# Side-chain swaps in a nanobody against a cupin barrel protein

A phenylalanine lies on a strand of the target, a Cupin 2 barrel domain protein, offering a binder a flat, oily ring. Nearby are a short helix carrying an arginine and an aspartate, and a loop with a pair of glycines. The binder is a nanobody of 115 residues. Every structure here is a prediction, and every gain or loss comes from a computer's assessment of that structure, with nothing measured.

Target sequence: MSYTKANYEDVDAVGGGLHFLRDELDCVELGFSVLEADPDWSGKPHDHAEQGHEEVYYLVSGEATLVVEDKELDLEPGDAVRVSPEDTRELRNGPEESTFVIAGAP

Starting nanobody: QVQLQESGGGLVQAGGSLRLSCAASGSPISLYIVTWYRQAPGKQREWVATMWEDGSTEYASSVEGRFTLSRDNAKNTVYLQMNSLKPEDTAVYYCNLTLDFRRYWGQGTQVTVSS

Predicted structure:
């Protein structure tokens, strides 16, 4: 089979809004997730230093702030942020629902 | 590869309590995001609660204040303490472990709350 199709709305979310698509898409090299963040939702500060994942956060709709180490990055739709595995990141959603795509590798 | 087993389900009267267990083997449970879901007959599976890697927890509004997650690393187990149970809590409860964008599911444990 040369392709796999999935819809994130058919995937059971983690934490109410985070949809992991890696398994549904049978990805080997990529992580791919869709986050629907509720108004005023905040993620937890974390890094991927042990895992070695480079990640990109792409804002599809809404507005949010991504805090990388101590730098606050205000995001609007269309913004993309690459985060190195060792850097601590924390996502802080704004006053309305937001949708992110989050991709990572390896 | 991590494997997991849910347990602790059963029949209980409304207002009662149950403690569900999600026991992992093959990998330390503390490395994983641990999430409980439930599915009533004919319904979509719904999110119940999540314990993040740092031990912080989040709950669905329908269970907040009644359900509590805890983790015992020595037993490699996460618990879902369910208090003040209601008939609408009746469902099969599933534990899910998530690491590196991958998810691992148990087979589920039935909880039945009689009125």
């Amino acid at each position: 089979m040369s392709y796999t199709k999935a819809n994130y709305e058919d995937v059971d979310a983690v934490g109410g809004g985070l949809h992991f698509l890696r398994d549904e898409l049978d990805c080997v090299e990529l992580g791919f997730s869709v986050l629907e963040a509720d108004p005023d939702w905040s993620g937890k500060p974390h890094d991927h230093a042990e895992q070695g994942h480079e990640e990109v956060y792409y804002l599809v709709s809404g507005e949010a702030t991504l805090v990388v180490e101590d730098k606050e990055l205000d995001l609007e739709p269309g913004d993309a942020v690459r985060v190195s595995p060792e850097d601590t990141r924390e996502l802080r959603n704004g006053p309305e629902e937001s949708t992110f795509v989050i991709a990572g590798a390896p | 590869q991590v494997q997991l087993q849910e347990s602790g389900g059963g029949l209980v009267q409304a207002g009662g309590s149950l403690r569900l267990s999600c026991a992992a083997s093959g990998s330390p449970i503390s490395l994983y995001i641990v999430t409980w879901y439930r599915q009533a007959p004919g319904k979509q599976r719904e999110w119940v609660a999540t314990m993040w890697e740092d031990g912080s927890t989040e709950y669905a509004s329908s269970v907040e204040g009644r359900f509590t997650l805890s983790r015992d690393n020595a037993k490699n187990t996460v618990y879902l303490q369910m208090n003040s149970l209601k008939p609408e809590d009746t469902a099969v409860y599933y534990c899910n472990l998530t690491l590196d964008f991958r998810r691992y599911w148990g087979q589920g444990t039935q909880v039945t709350v009689s009125s």

Numbering runs sequentially along each chain, without an antibody scheme. The nanobody's third binding loop, CDR3, covers that phenylalanine, the target's Phe20, and reaches its helical Arg22 and Asp23. CDR2 and the framework meet the target's loop from Asp12 to Gly16, and CDR2 also touches its Trp41 and Lys44.

Each candidate carries swaps in the binder and is compared with the running best, initially the starting nanobody.

## Arg102 to Tyr

Swapping Arg102 to Tyr in CDR3 gives a candidate that ranks worse. The arginine lies against the target's Arg22, despite their like charges, and forms a salt bridge with its Asp23. Tyrosine still rests on Arg22 but has no charge for Asp23. The salt bridge appears to be worth more than relief from the repulsion, though hydrogen bonds also change elsewhere.

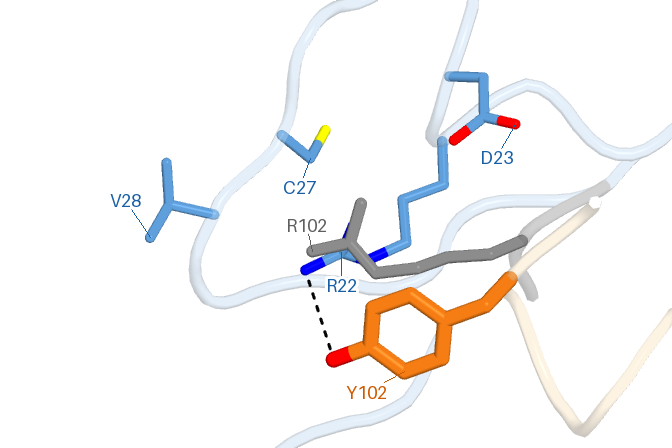
Arg102 to Tyr near Arg22 and Asp23, with the old side chain gray, the new one orange and target residues blue. Here and below, any dashes link polar atoms that lie close in one sampled model; the text counts only contacts that most of the models share.

## Thr50 to Ile, Phe101 to Pro and Arg103 to Leu

With Thr50 to Ile, Phe101 to Pro and Arg103 to Leu together, the candidate ranks far worse and has no reliable placement. In the running best, Thr50 hydrogen-bonds to the backbone of the target's Gly15. Phe101 nestles among the target's Phe20, Arg22, Gly31, His53 and Gly104, while Arg103 touches its Asp12, Phe20 and Asp23. The swaps remove a hydroxyl, an aromatic ring and a charge, and proline constrains the backbone, so the blame cannot be assigned.

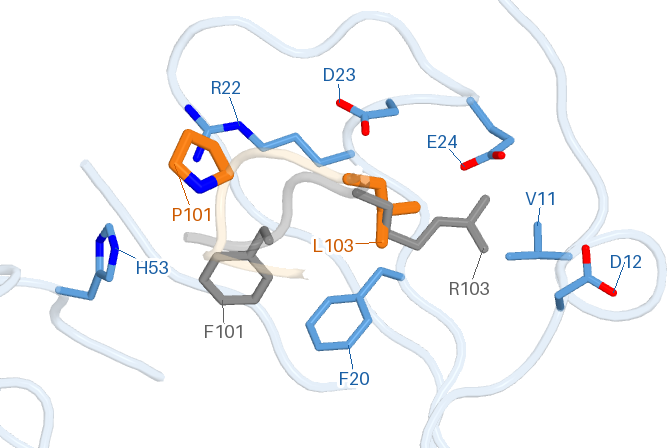
Phe101 to Pro and Arg103 to Leu, laid onto the earlier pose near the target's Phe20, Arg22 and Asp23.

## Phe101 to Val

Phe101 to Val, on its own, ranks worse. Valine still touches the target's Gly31 but otherwise moves to its Phe32, Ile102 and Ala103. The whole nanobody shifts, and framework Tyr37 loses its hold on the target's Asp12 and Ala13. A short, branched side chain probably cannot fill the space that seats the ring.

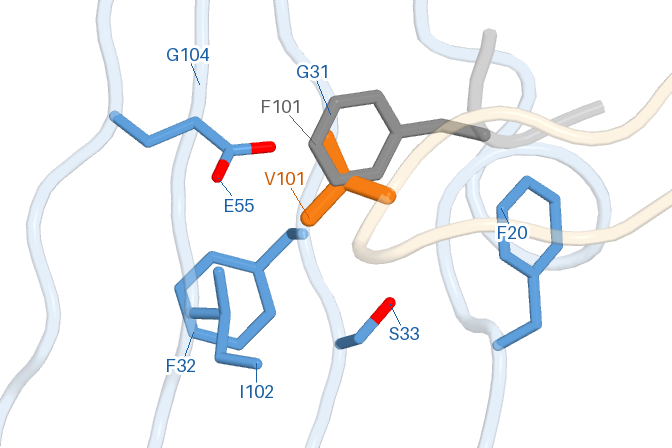
Phe101 to Val among the target's Phe20, Gly31, Phe32 and Ile102.

## Glu58 to Ser

Changing Glu58 to Ser in CDR2 leaves the ranking about the same. Glutamate hydrogen-bonds to the target's Trp41, whereas the shorter serine finds no lasting partner. That bond seems to add little, perhaps because water can replace it. The swap is not kept.

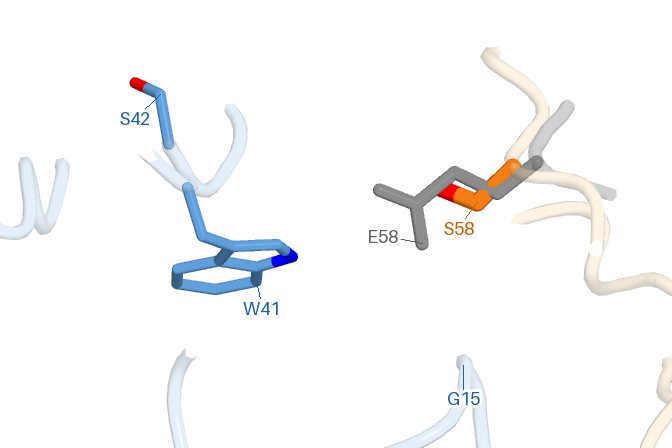
Glu58 to Ser near the target's Gly15, Trp41 and Ser42.

## Arg102 to Trp

The candidate with Arg102 to Trp ranks far worse. No dependable pose emerges, so there are no new contacts to read. Like tyrosine, tryptophan cannot form the salt bridge to the target's Asp23, and its larger rings may also be harder to accommodate beside the helix.

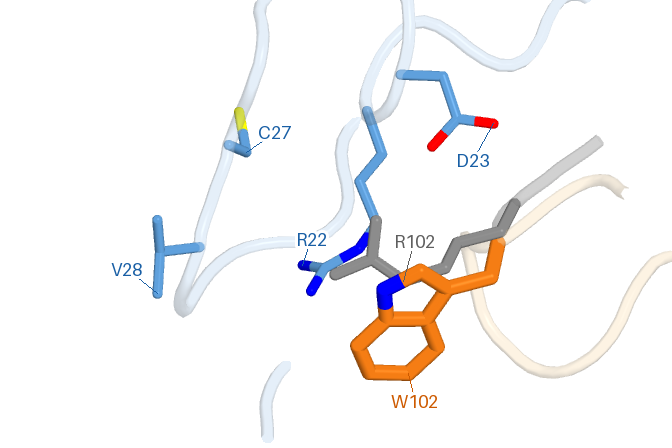
Arg102 to Trp beside the target's Arg22, Asp23, Cys27 and Val28.

## Arg102 to Gly

Arg102 to Gly ranks worse. Glycine only grazes the target's Asp23, and the binder's neighbouring Arg103 comes away from the target's Phe20. Since both aromatic rings and the absence of a side chain lose ground here, the likeliest shared cause is the missing positive charge.

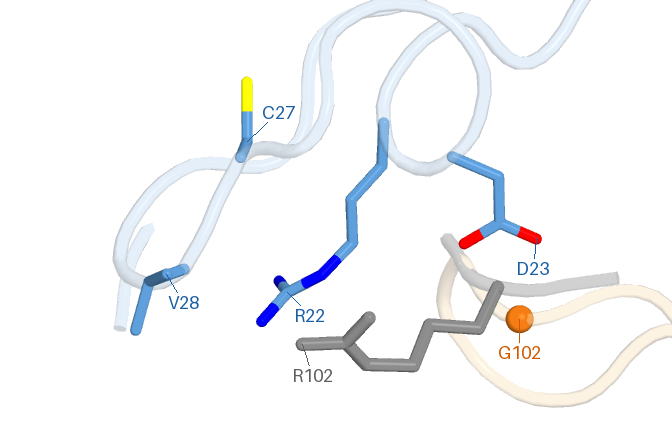
Arg102 to Gly beside the target's Arg22 and Asp23.

## Trp52 to Leu, Leu99 to Ser and Arg102 to Tyr

Combining Trp52 to Leu, Leu99 to Ser and Arg102 to Tyr yields a candidate that ranks far worse, with no trustworthy pose. In the running best, Trp52 of CDR2 spans the target's Val14, Leu18 and Lys44, while Leu99 just brushes its Gln51. The tyrosine swap is less damaging alone, which suggests that shrinking Trp52, Leu99 or both adds to the loss.

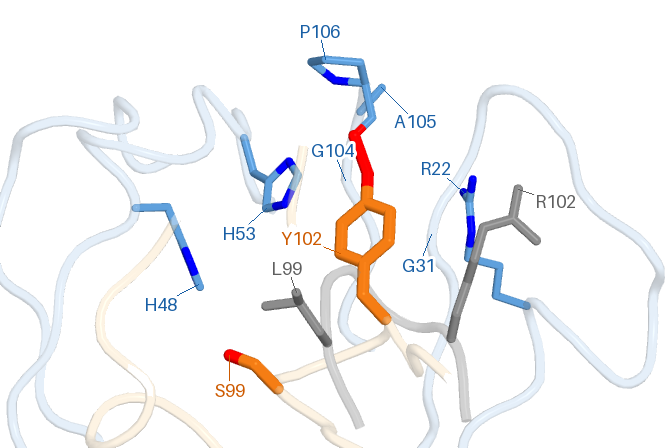
Leu99 to Ser and Arg102 to Tyr near the target's Arg22, His48 and His53.

## Ile33 to Ser

Replacing Ile33 with Ser in CDR1 makes the candidate rank far worse. The isoleucine hardly touches the target's Val14, yet without it the complex cannot be placed with confidence. The contacts do not explain this. One possibility is that its hydrophobic bulk supports the nanobody's own loops.

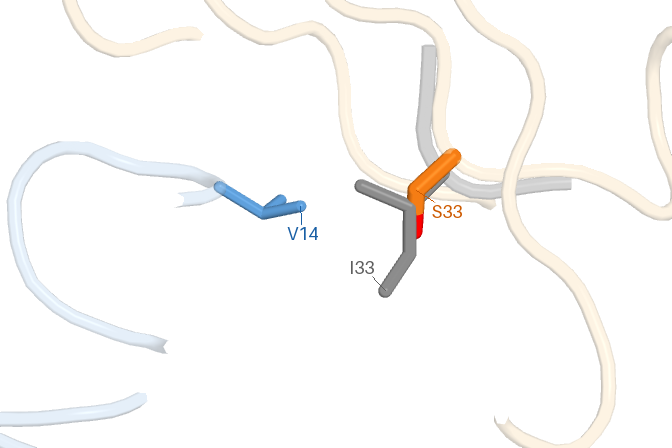
Ile33 to Ser near the target's Val14.

## Thr50 to Tyr

Thr50 to Tyr in CDR2 ranks far worse and leaves the pose uncertain. Threonine's short side chain sits close enough to hydrogen-bond with the backbone of the target's Gly15. Tyrosine also has a hydroxyl, but at the far end of a ring that probably has no room against this loop.

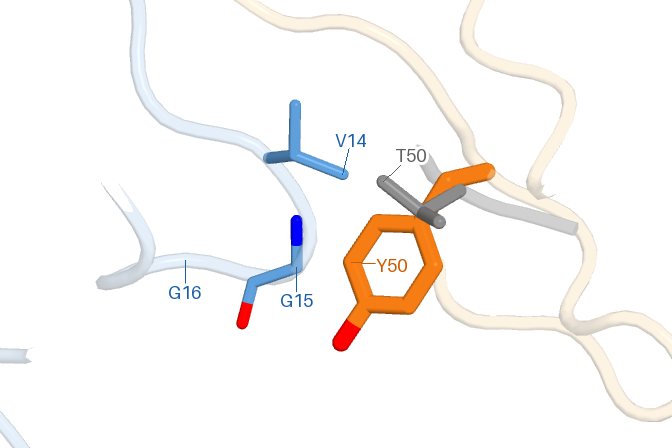
Thr50 to Tyr against the target's Val14, Gly15 and Gly16.

## Asp100 to Asn

Swapping Asp100 to Asn in CDR3 ranks better, and the candidate becomes the running best. Asparagine keeps both the backbone hydrogen bond to the target's Arg22 and the hydrogen bond to its His53. Packing on the target's Gln51 goes, as does the bond from binder Tyr37 to the target's Asp12 backbone. The contacts show no obvious gain, but a neutral amide may cost less to bury than a carboxylate, especially on an acidic target.

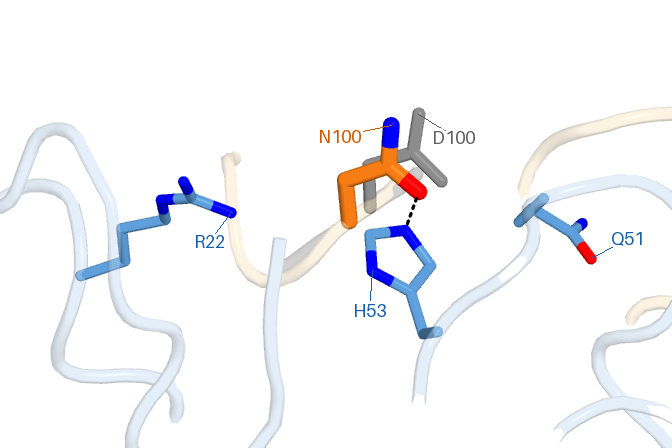
Asp100 to Asn beside the target's Arg22, Gln51 and His53.

## Asp54 to Ser

With Asp54 to Ser in CDR2, the candidate ranks better and is carried forward. Aspartate rests against the target's Lys44 without a salt bridge, and serine only skims Lys44 and Pro45. Meanwhile, CDR1 gains packing, with Leu31 on the target's Glu50 and Ile33 on its Phe20. Shedding an unpaired charge may let the nanobody settle more snugly.

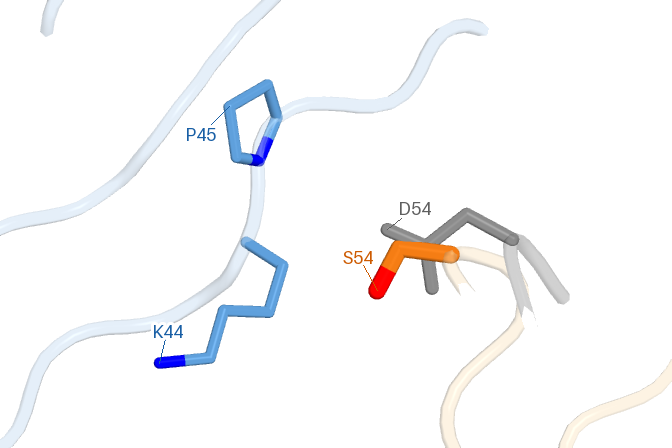
Asp54 to Ser near the target's Lys44 and Pro45.

## Thr98 to Val

Thr98 to Val in CDR3 ranks better and joins the running best. Both residues lie against the target's Phe20 and have nearly the same shape, but valine has a methyl in place of the hydroxyl, which plausibly suits an oily ring. The binder's Arg103 also trades its bond to the target's Asp12 backbone for a salt bridge with Glu24, and binder Thr50 gains packing on the target's Gly15.

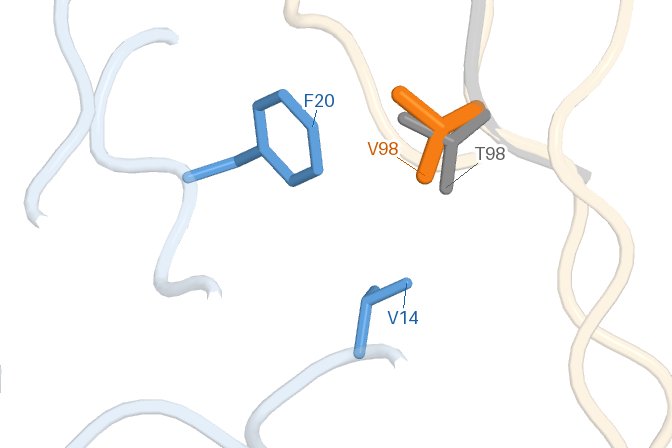
Thr98 to Val beside the target's Val14 and Phe20.

## Val98 to Trp

Taking Val98 to Trp produces a candidate that ranks far worse. Tryptophan touches the target's Val14 as well as Phe20, but the surroundings rearrange. The binder's Thr50 moves its hydrogen bond from the target's Gly15 to Val14, and binder Leu31 leaves the target's Glu50. Despite the added contacts, the bulk seems to disturb a fit that suits valine.

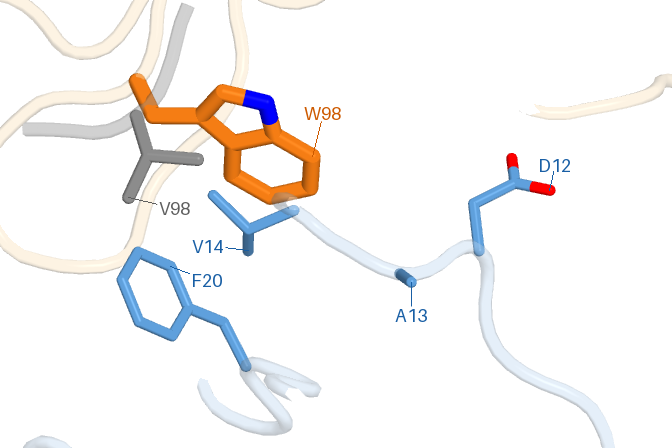
Val98 to Trp near the target's Asp12, Ala13, Val14 and Phe20.

## Arg103 to Tyr

Arg103 to Tyr ranks about level with the running best and is not adopted. Tyrosine retains the packing on the target's Phe20 and the backbone bond to its Asp23. It gives up the Glu24 salt bridge, but reaches the target's Val11 and Val14 and hydrogen-bonds to the backbone of Asp12 and Phe20. These changes may roughly cancel, so charge looks optional here.

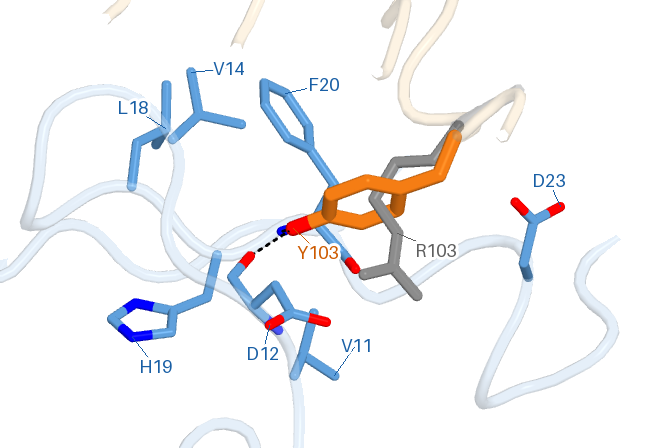
Arg103 to Tyr among the target's Val11, Asp12, Val14, Phe20 and Asp23.

## Leu31 to Arg, Glu58 to Asp and Phe101 to Asp

A candidate carrying Leu31 to Arg, Glu58 to Asp and Phe101 to Asp ranks worse. Arg31 loses leucine's contact with the target's Glu50, and Asp58 exchanges the bond to the target's Trp41 for a salt bridge with its Lys44. Asp101 touches only the target's Phe20 and Arg22, whereas the ring in the running best extends to its Ser33 and Glu55. Putting a small acid into that pocket is a plausible cause, though the swaps are not separated.

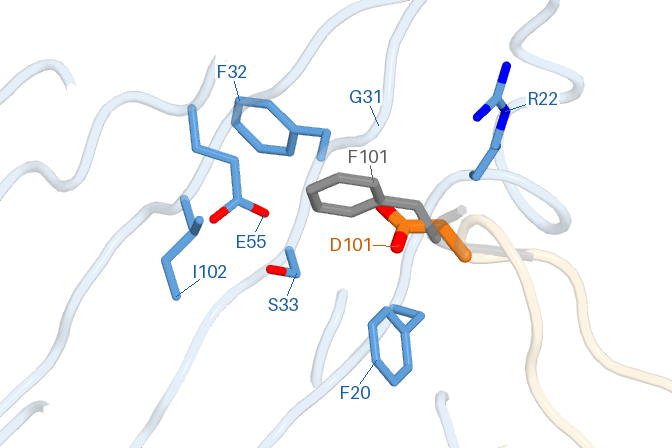
Phe101 to Asp among the target's Phe20, Arg22, Ser33 and Glu55.

## Ser56 to Asn

The ranking hardly moves for Ser56 to Asn in CDR2, so serine stays. Both side chains lean on the target's Lys44, and the amide adds no hydrogen bond to the target. Either small polar residue seems adequate.

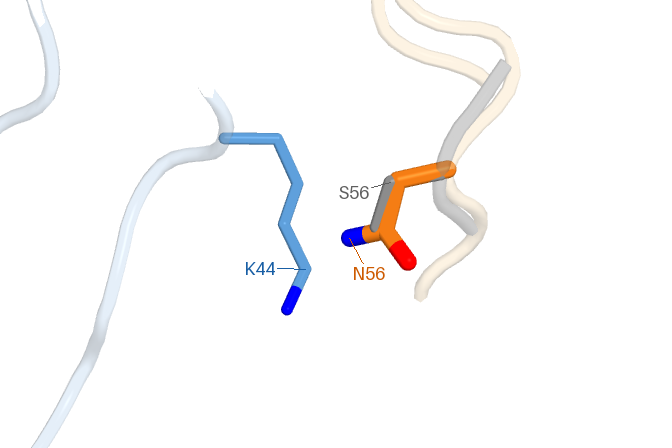
Ser56 to Asn beside the target's Lys44.

## Pro28 to Asn, Phe101 to Tyr and Arg103 to Met

Together, Pro28 to Asn, Phe101 to Tyr and Arg103 to Met rank better, and all are kept. Neither residue at CDR1 position 28 makes sustained contact with the target. Tyr101 preserves the ring's main packing and adds a hydrogen bond to the target's Glu55. Met103 loses the salt bridge to the target's Glu24 but keeps the Phe20 packing and the backbone bond to Asp23. The tyrosine's new bond is an appealing explanation, but no candidate tests it alone.

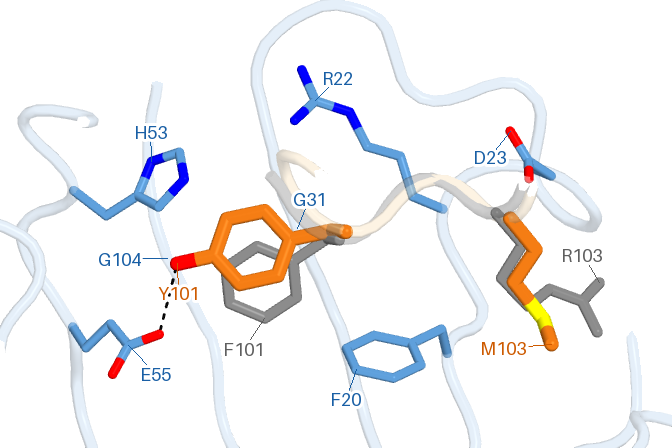
Phe101 to Tyr and Arg103 to Met near the target's Phe20, Arg22, Asp23 and Glu55.

## The resulting design

This last candidate is the overall best, ranking far better than the start with a confidently predicted interface. It carries Pro28 to Asn, Asp54 to Ser, Thr98 to Val, Asp100 to Asn, Phe101 to Tyr and Arg103 to Met.

Final nanobody: QVQLQESGGGLVQAGGSLRLSCAASGSNISLYIVTWYRQAPGKQREWVATMWESGSTEYASSVEGRFTLSRDNAKNTVYLQMNSLKPEDTAVYYCNLVLNYRMYWGQGTQVTVSS

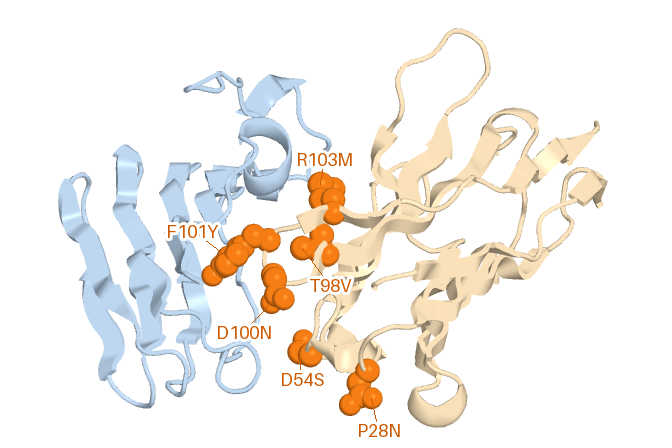
The final complex, with the target pale blue, the binder pale orange and side chains that differ from the start as orange spheres.

## What this target wants from a binder

The predictions favor a close hydrophobic cover over the target's Phe20. On the binder, that means a compact valine at 98, isoleucine at 33 and an aromatic ring at 101, where tyrosine can also reach the target's Glu55. Position 103 appears to accept varied side chains that pack on Phe20 while the backbone bonds to the target's Asp23.

Charge is favored selectively. Binder Arg102 pairs with the target's Asp23 and outranks every replacement tried, whereas neutral asparagine at 100 and serine at 54 outrank aspartate. Positions 56 and 58 tolerate the small polar swaps tested.

Along the target's Asp12 to Gly16 loop, the modelled interface rests on a small Thr50, together with Trp52 and the framework's Tyr37, Arg45, Trp47 and Trp105, although those larger residues are never swapped individually. The predictions argue against bulky rings at binder positions 50, 98 and 102, against shrinking 33 or 101, and against giving up the positive charge at 102.